Fitting a nanobody to a glutaminyl-tRNA synthetase site

How does a binder grip a surface that is mostly loop? This site on glutaminyl-tRNA synthetase from Flavobacteriaceae offers aspartates, a lysine, a histidine and exposed backbone around a short stretch of helix. Polar groups give up water when buried, so they need suitable partners in return.

Target sequence: MKKTVLILGLLFSFIACKKNYTSYNNVQAEASCGQCMFDMDGSGCDLAVKIEEEYYFIEGTAIDDYGDAHADDGFCKAIKKVTISGKAANGKINVSSFKINEE

Starting nanobody: QVQLVESGGGLVQAGGSLRLSCAASGSITRIRWEGWYRQAPGKQRELVAAIYRRGGTDYADSVKGRFTLSRDNAKNTVYLQMNSLKPEDTAVYYCNVFAGTDYWGQGTQVTVSS

Co-folded model of the target and the binder:
Amino acid sequence: MKKTVLILGLLFSFIACKKNYTSYNNVQAEASCGQCMFDMDGSGCDLAVKIEEEYYFIEGTAIDDYGDAHADDGFCKAIKKVTISGKAANGKINVSSFKINEE
Amino acid sequence: QVQLVESGGGLVQAGGSLRLSCAASGSITRIRWEGWYRQAPGKQRELVAAIYRRGGTDYADSVKGRFTLSRDNAKNTVYLQMNSLKPEDTAVYYCNVFAGTDYWGQGTQVTVSS
Repeated sequence: MKKTVLILGLLFSFIACKKNYTSYNNVQAEASCGQCMFDMDGSGCDLAVKIEEEYYFIEGTAIDDYGDAHADDGFCKAIKKVTISGKAANGKINVSSFKINEE
Repeated sequence: QVQLVESGGGLVQAGGSLRLSCAASGSITRIRWEGWYRQAPGKQRELVAAIYRRGGTDYADSVKGRFTLSRDNAKNTVYLQMNSLKPEDTAVYYCNVFAGTDYWGQGTQVTVSS
């Protein structure tokens, strides 16, 4: 093993830990109350999204922005399909777009 | 078969207090949240207060600071303490438990006279 390969591997490890995030662009996902419907941590009822097998609390919009959350079709009672864009890190997604799919 | 039974409604003068109780006749598993709705004649039913499984609460803006929701898990009972009552609080108050499906009480009338 050459010394150059070891040094490069260590540098990548340090860099990867500082600015790691996942970008999503117009992906299909499921949104609901994170704590109530997705069993996420916390005591309240906050808007969250499931993208494949990953769960994120949503930043940039709130559960009450979408009508009565406790109505029959509200996010505290229903899981809704959404189209979402944003940057995800540390269990949160900062959305740049969030649209409830009509279905 | 579980029934929700409300009590504590009635007639009260403005500025007064009432305490509503909602007791379940048996166990409801996997409660996500529970609370109270109200409906005045000719108006849509509205959420008054909700308490979530892990203890967080939400209140309608119109009742914040005046109403307090609490739960006694040993008695399977939810309470709504209503202070500083106003005529606009007049409505039928419904207990609600959500556990993947809704459980509703039959409602209790609260009338606040001026």

Numbering runs sequentially along each chain, without an antibody scheme. All structures and outcomes here are computed, and none has been tested experimentally. Each step mutates the parent, meaning the best design so far. Mutations are always in the binder, whose recognition loops are CDR1, CDR2 and CDR3.

1. Does R32Y outperform the starting design? The binder's Arg32, in CDR1, rests against the target's Cys36. Result: No, they are predicted to perform alike, and the parent stays. Tyr32 touches both Cys36 and Met37, while the binder's Tyr52 loses its packing against the target's His70, though not its hydrogen bond. The gain and loss may cancel.

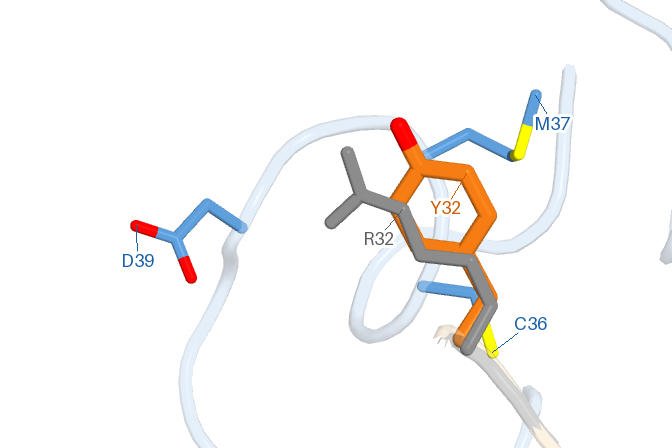
R32Y near Cys36, Met37 and Asp39, with the old side chain gray, the new one orange and target residues blue. In every panel, a dashed line is a polar contact in that particular model; a bond that most other predictions lack is treated as absent in the text.

2. Where does the Y52L, G56V, F98A variant stand against the parent? In CDR2, Tyr52 lies against the target's Cys36, Gly44, Cys45 and His70, also hydrogen-bonding to the histidine, and Gly56 forms a backbone-to-backbone hydrogen bond with Ser43. In CDR3, Phe98 touches the target's Lys77. Result: Far behind in predicted binding, so the parent stays. No reliable bound structure emerges. Leucine cannot supply tyrosine's hydroxyl, but any of these mutations could be responsible.

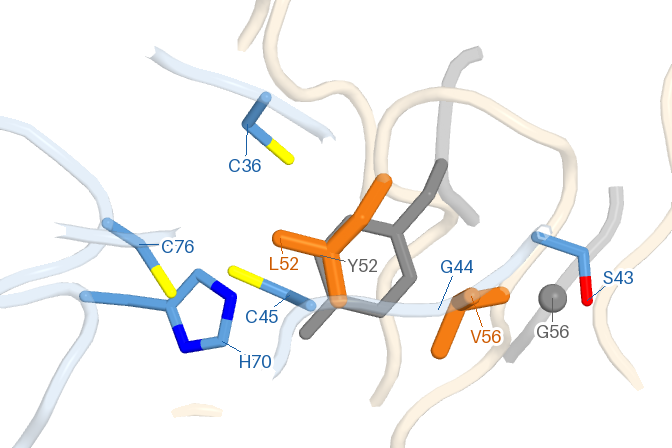
Y52L and G56V laid onto the parent's pose, near the target's Cys36, Ser43, Gly44, Cys45 and His70.

3. What do D58H and F98L do to complex formation? Asp58, in CDR2, has no consistent target contact, and Phe98 leans on the target's Lys77. Result: Complex formation is predicted to be favoured, and this variant becomes the parent. His58 meets the target's His70, Leu98 keeps the Lys77 contact, and the binder's Asn96 gains a hydrogen bond to that lysine. The binder's Trp33 and Tyr52 lose packing against Cys76 and His70, respectively. The smaller leucine may let Asn96 approach, though His58 could also explain the gain.

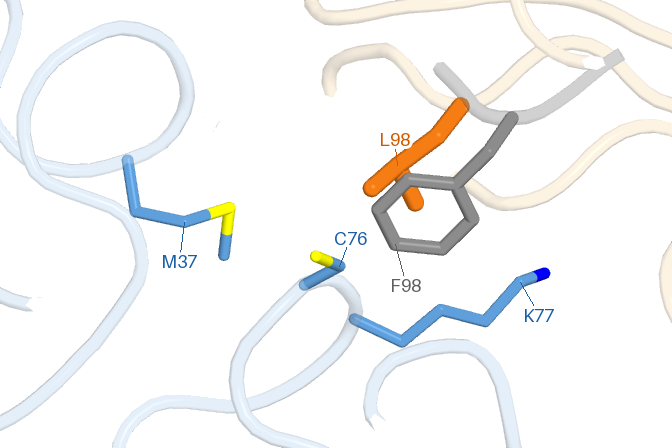
F98L beside the target's Met37, Cys76 and Lys77.

4. After R54K and T101I, does the binder attach better? Arg54, in CDR2, forms salt bridges with the target's Asp39 and Asp41 and touches Gly42 and Ser43. Thr101, in CDR3, has no lasting contact. Result: No, it is predicted to attach about as before, and neither mutation is kept. Lys54 retains the salt bridges and trades the Ser43 contact for a hydrogen bond to Met40's backbone, while Ile101 stays uninvolved. Either positive side chain seems able to pair with these aspartates.

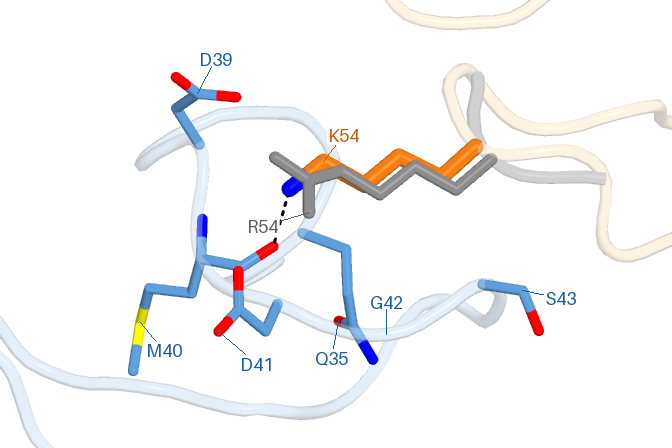
R54K beside the target loop from Asp39 to Ser43.

5. How does the Y52I, R53S, G56R variant bind compared with the parent? All these positions are in CDR2. Tyr52 covers the target's Cys36, Gly44 and Cys45 and bonds to His70, Arg53 forms a salt bridge with Asp39, and Gly56 pairs with Ser43's backbone. Result: It is predicted to bind far more weakly and is dropped. The complex cannot be placed with confidence. Losing a ring, removing a charge partner and crowding a backbone contact are all plausible causes.

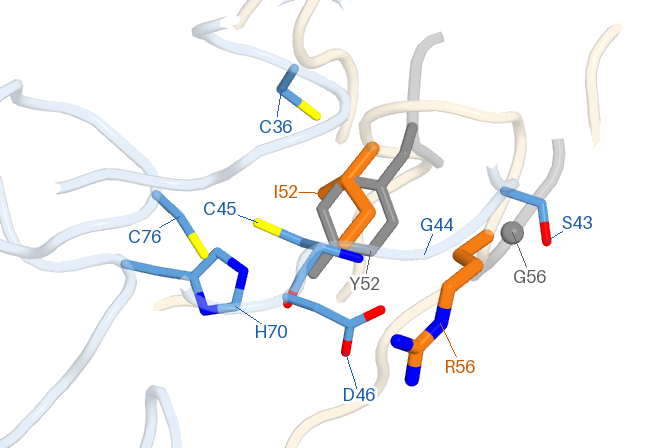
Y52I and G56R overlaid on the parent's pose, near the target's Cys36, Ser43, Gly44, Cys45 and His70.

6. How do R32Y, Y52V and L98R change affinity? In this parent, Arg32 touches the target's Met37 and hydrogen-bonds to the backbone of Cys36 and Met37. Tyr52 spans Cys36, Gly44, Cys45 and His70, and Leu98 touches Lys77. Result: They are predicted to lower it greatly, so the parent stays. No dependable pose appears. Since R32Y was tolerated earlier, suspicion falls on valine's short reach and on placing a positive arginine beside Lys77.

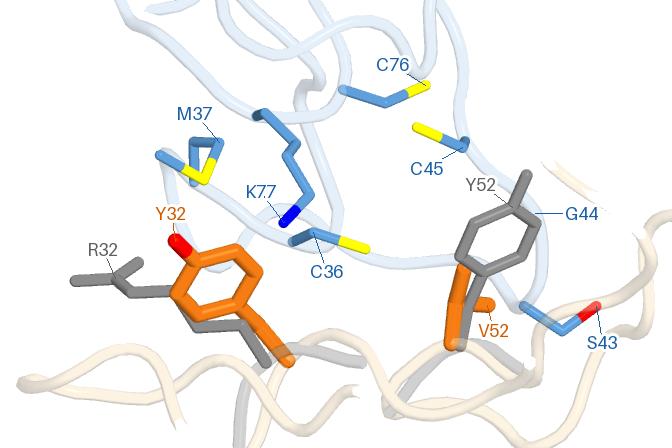
Y52V and R32Y set onto the parent's pose, near the target's Cys36, Met37, Gly44 and Cys45.

7. Does the W33L, E34M, R54K variant outperform the parent? In CDR1, Trp33 touches the target's Cys36, His70 and Lys77 and hydrogen-bonds to Cys76's backbone, while Glu34 has no regular contact. Arg54 pairs with Asp39 and Asp41. Result: Yes, it is predicted to outperform, and all these mutations carry forward. Leu33 only grazes His70 and Cys76, Met34 makes no stable contact, and Lys54 engages Asp41, Gly42 and Met40's backbone. Elsewhere in the binder, Tyr37 settles against His70, Arg45 forms a salt bridge with Asp72, and Arg53 reaches Cys36. Removing the bulky tryptophan may let the surfaces reseat, but no single mutation can be credited.

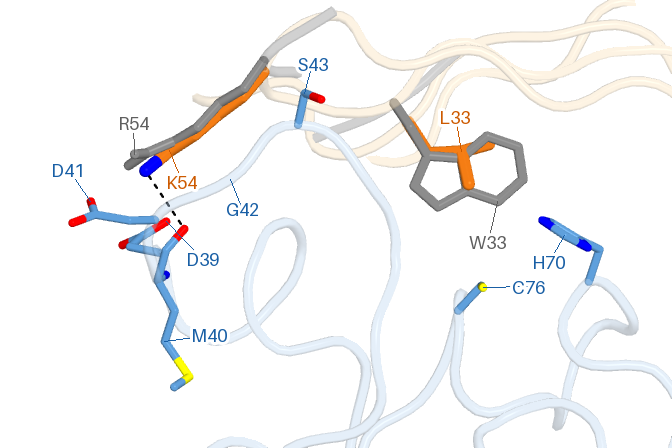
R54K and W33L with the target's Asp39 to Ser43 loop, His70 and Cys76.

8. Where does the G56Y, L98I variant stand against the parent? Gly56 bonds to the backbone of the target's Ser43, and Leu98 lies along Lys77. Result: Far behind in predicted binding, and it is discarded. The bound arrangement is uncertain. A ring at position 56 may keep the backbones apart, although isoleucine's different branching could contribute.

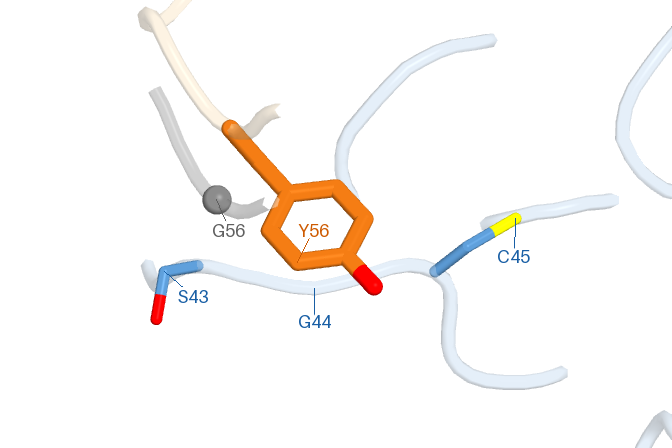
G56Y beside the target's Ser43, Gly44 and Cys45.

9. What does R30G do to complex formation? Arg30, in CDR1, forms a salt bridge with the target's Asp39. Result: Complex formation is predicted to be strongly favoured, making this the new parent. Gly30 has no persistent target contact, but the binder's Arg53 and Lys54 now nestle against Asp39, and Arg53 hydrogen-bonds to Cys36's backbone. Arg30 may have competed with them for the aspartate, or glycine may let CDR1 relax. A salt bridge's apparent worth depends on its neighbours.

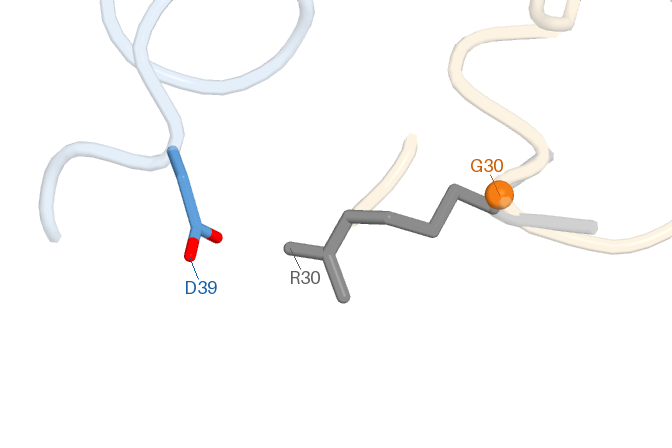
R30G beside the target's Asp39.

10. After K54R, does the binder attach better? Lys54 forms salt bridges with the target's Asp39 and Asp41, hydrogen-bonds to the backbone of Asp39 and Met40, and touches Gly42. Result: No, it is predicted to attach less well, so lysine stays. Arg54 keeps those bonds and reaches Ser43, but the binder's Arg53 loses its packing on Asp39 and its bond to Cys36's backbone. Arginine's broader tip may disturb its neighbour, a cost not apparent in step 4's earlier parent.

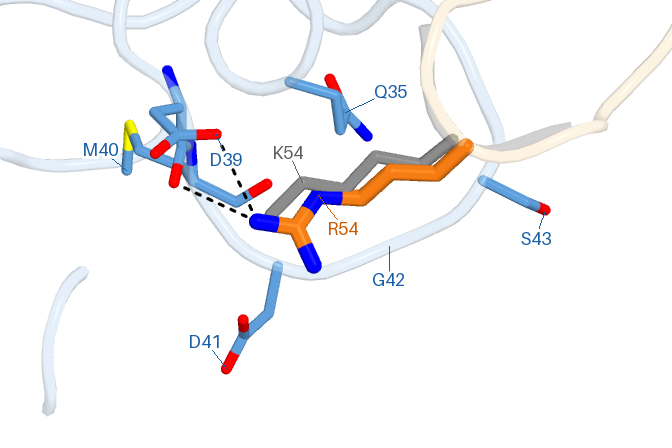
K54R beside the target's Gln35 and the loop from Asp39 to Ser43.

11. How does the L98F variant bind compared with the parent? Leu98 rests against the target's Lys77. Result: It is predicted to bind far more weakly, so leucine stays. Phe98 touches Met37 as well as Lys77, and the binder's Leu33 and Tyr37 gain contacts with that lysine. However, the binder's Arg53 stops packing against Cys36 and Asp39, and Lys54 loses its bond to Asp39's backbone. The larger ring may tilt CDR2 out of place, which fits leucine's showing in step 3.

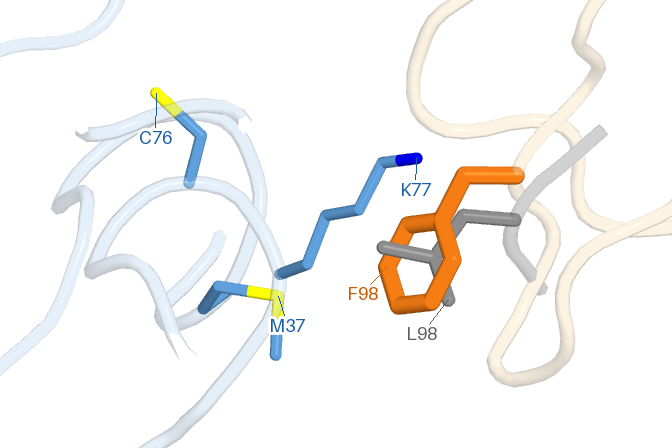
L98F among the target's Met37, Cys76 and Lys77.

12. How does G56A change affinity? Gly56 hydrogen-bonds, backbone to backbone, with the target's Ser43. Result: It is predicted to lower it sharply, so glycine stays. Ala56 touches Ser43 without that bond, and the binder's Lys54 shifts toward Ser43, losing its packing and backbone bond with Asp39. Even a methyl group seems too much here, perhaps because the loop needs glycine's close approach or backbone freedom. That could also explain the earlier replacements of Gly56.

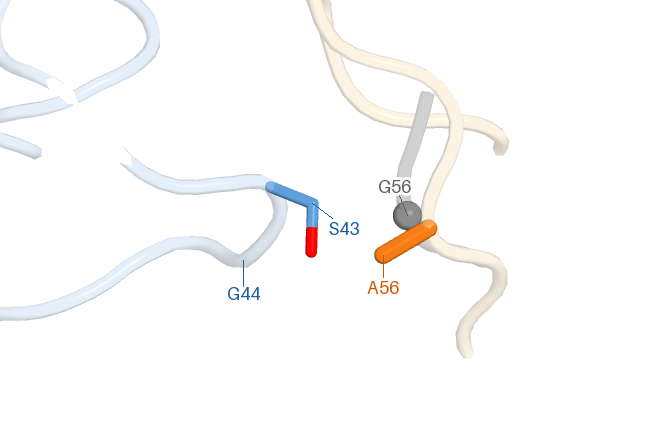
G56A beside the target's Ser43 and Gly44.

13. Does the Y52D, K54R, G56L variant outperform the parent? Tyr52 contacts the target's Cys36, Gly44, Cys45 and His70, Lys54 holds Asp39 and Asp41, and Gly56 bonds to Ser43. Result: No, it is predicted to underperform badly and is set aside. No trustworthy complex forms in the model. Changes at positions 54 and 56 were each costly alone, and aspartate probably suits a largely uncharged patch poorly.

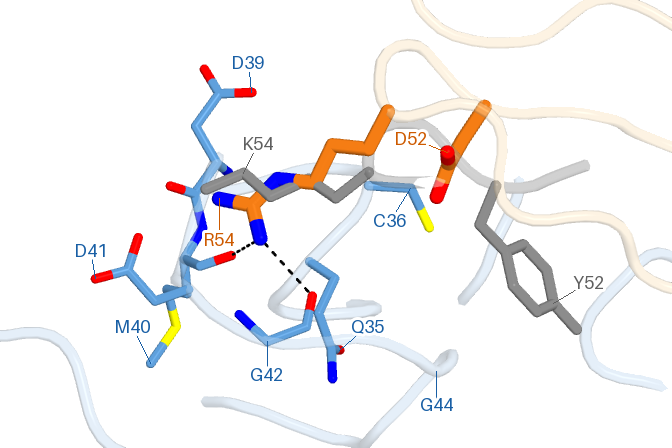
K54R and Y52D near the target's Cys36, Asp39, Asp41 and Gly44.

14. Where does the R32N, L98F variant stand against the parent? Arg32 lies against the target's Cys36 and Met37, and Leu98 against Lys77. Result: Far behind in predicted binding, so the parent stays. Asn32 touches only Cys36, while Phe98 adds Met37. The binder's Arg53 gains a bond to Gln35's backbone but again loses its packing on Cys36 and Asp39, and Arg45 loses the Asp72 salt bridge. L98F alone could account for the drop, leaving asparagine's effect unclear.

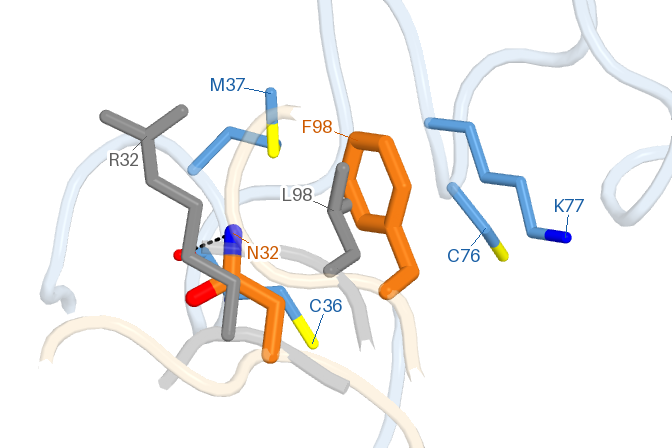
L98F and R32N near the target's Cys36, Met37, Cys76 and Lys77.

15. What do G55L and D102W do to complex formation? Gly55, in CDR2, just brushes the target's Ser43. Asp102, in CDR3, forms a salt bridge with Lys77 but sits near the similarly charged Asp72. Result: Complex formation is predicted to be strongly disfavoured, and neither is kept. The binding geometry is unresolved. Losing the salt bridge may outweigh any relief from repulsion, or leucine may distort CDR2.

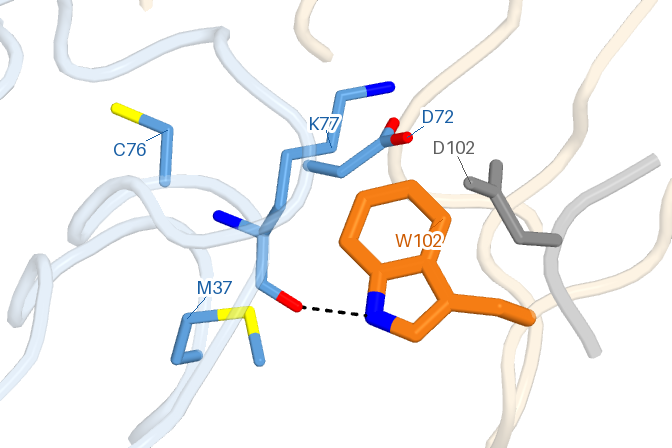
D102W near the target's Asp72, Cys76 and Lys77.

16. After R32N, G56F and L98I, does the binder attach better? Arg32 touches the target's Cys36 and Met37, Gly56 bonds to Ser43, and Leu98 meets Lys77. Result: No, it is predicted to attach far less well, and the parent stays. There is no credible pose to inspect. Given alanine's effect at position 56, phenylalanine is the leading suspect, though the others may contribute.

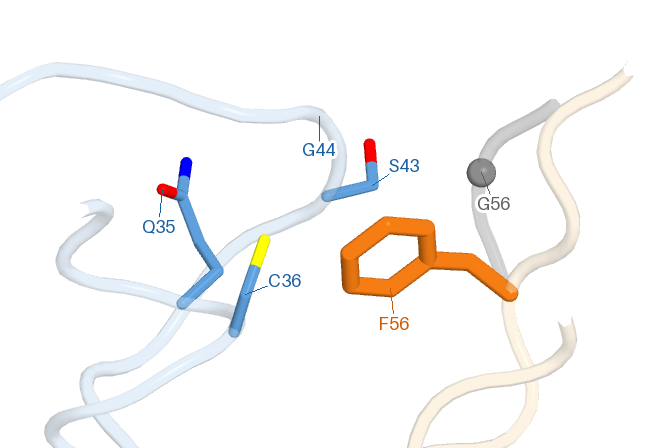
G56F near the target's Gln35, Cys36, Ser43 and Gly44.

The best design comes from step 9 and carries R30G, W33L, E34M, R54K, D58H and F98L. It has a confidently modelled interface and is predicted to bind far better than the start.

Final nanobody: QVQLVESGGGLVQAGGSLRLSCAASGSITGIRLMGWYRQAPGKQRELVAAIYRKGGTHYADSVKGRFTLSRDNAKNTVYLQMNSLKPEDTAVYYCNVLAGTDYWGQGTQVTVSS

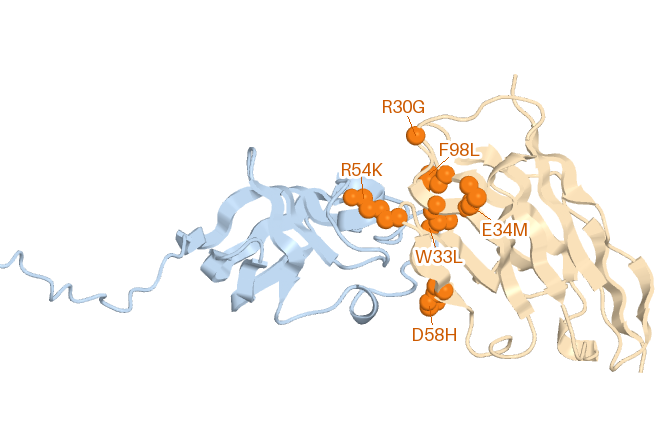
The final complex, with the target pale blue, the binder pale orange and side chains that differ from the start as orange spheres.

What does this target want? The predictions favour a close-fitting CDR2, with the binder's Arg53 and Lys54 engaging the target's Asp39 to Asp41 stretch and Gly56 pairing with Ser43's backbone. Tyr52 covers Cys36, Gly44 and Cys45 and bonds to His70. Every variant replacing it fared far worse, though always with other mutations present.

Around that core, the binder's Tyr37, Leu47 and His58 meet the target's His70, Arg45 pairs with Asp72, and Arg32 lies on Cys36 and Met37. The target's Lys77 is served by the modestly sized Leu98, the polar Asn96 and the negative Asp102.

In this setting, the predictions favour glycine over arginine at binder position 30, lysine over arginine at 54 and leucine over phenylalanine at 98. Above all, they argue against adding a side chain at 56, or gaining contacts that loosen CDR2's hold on Asp39.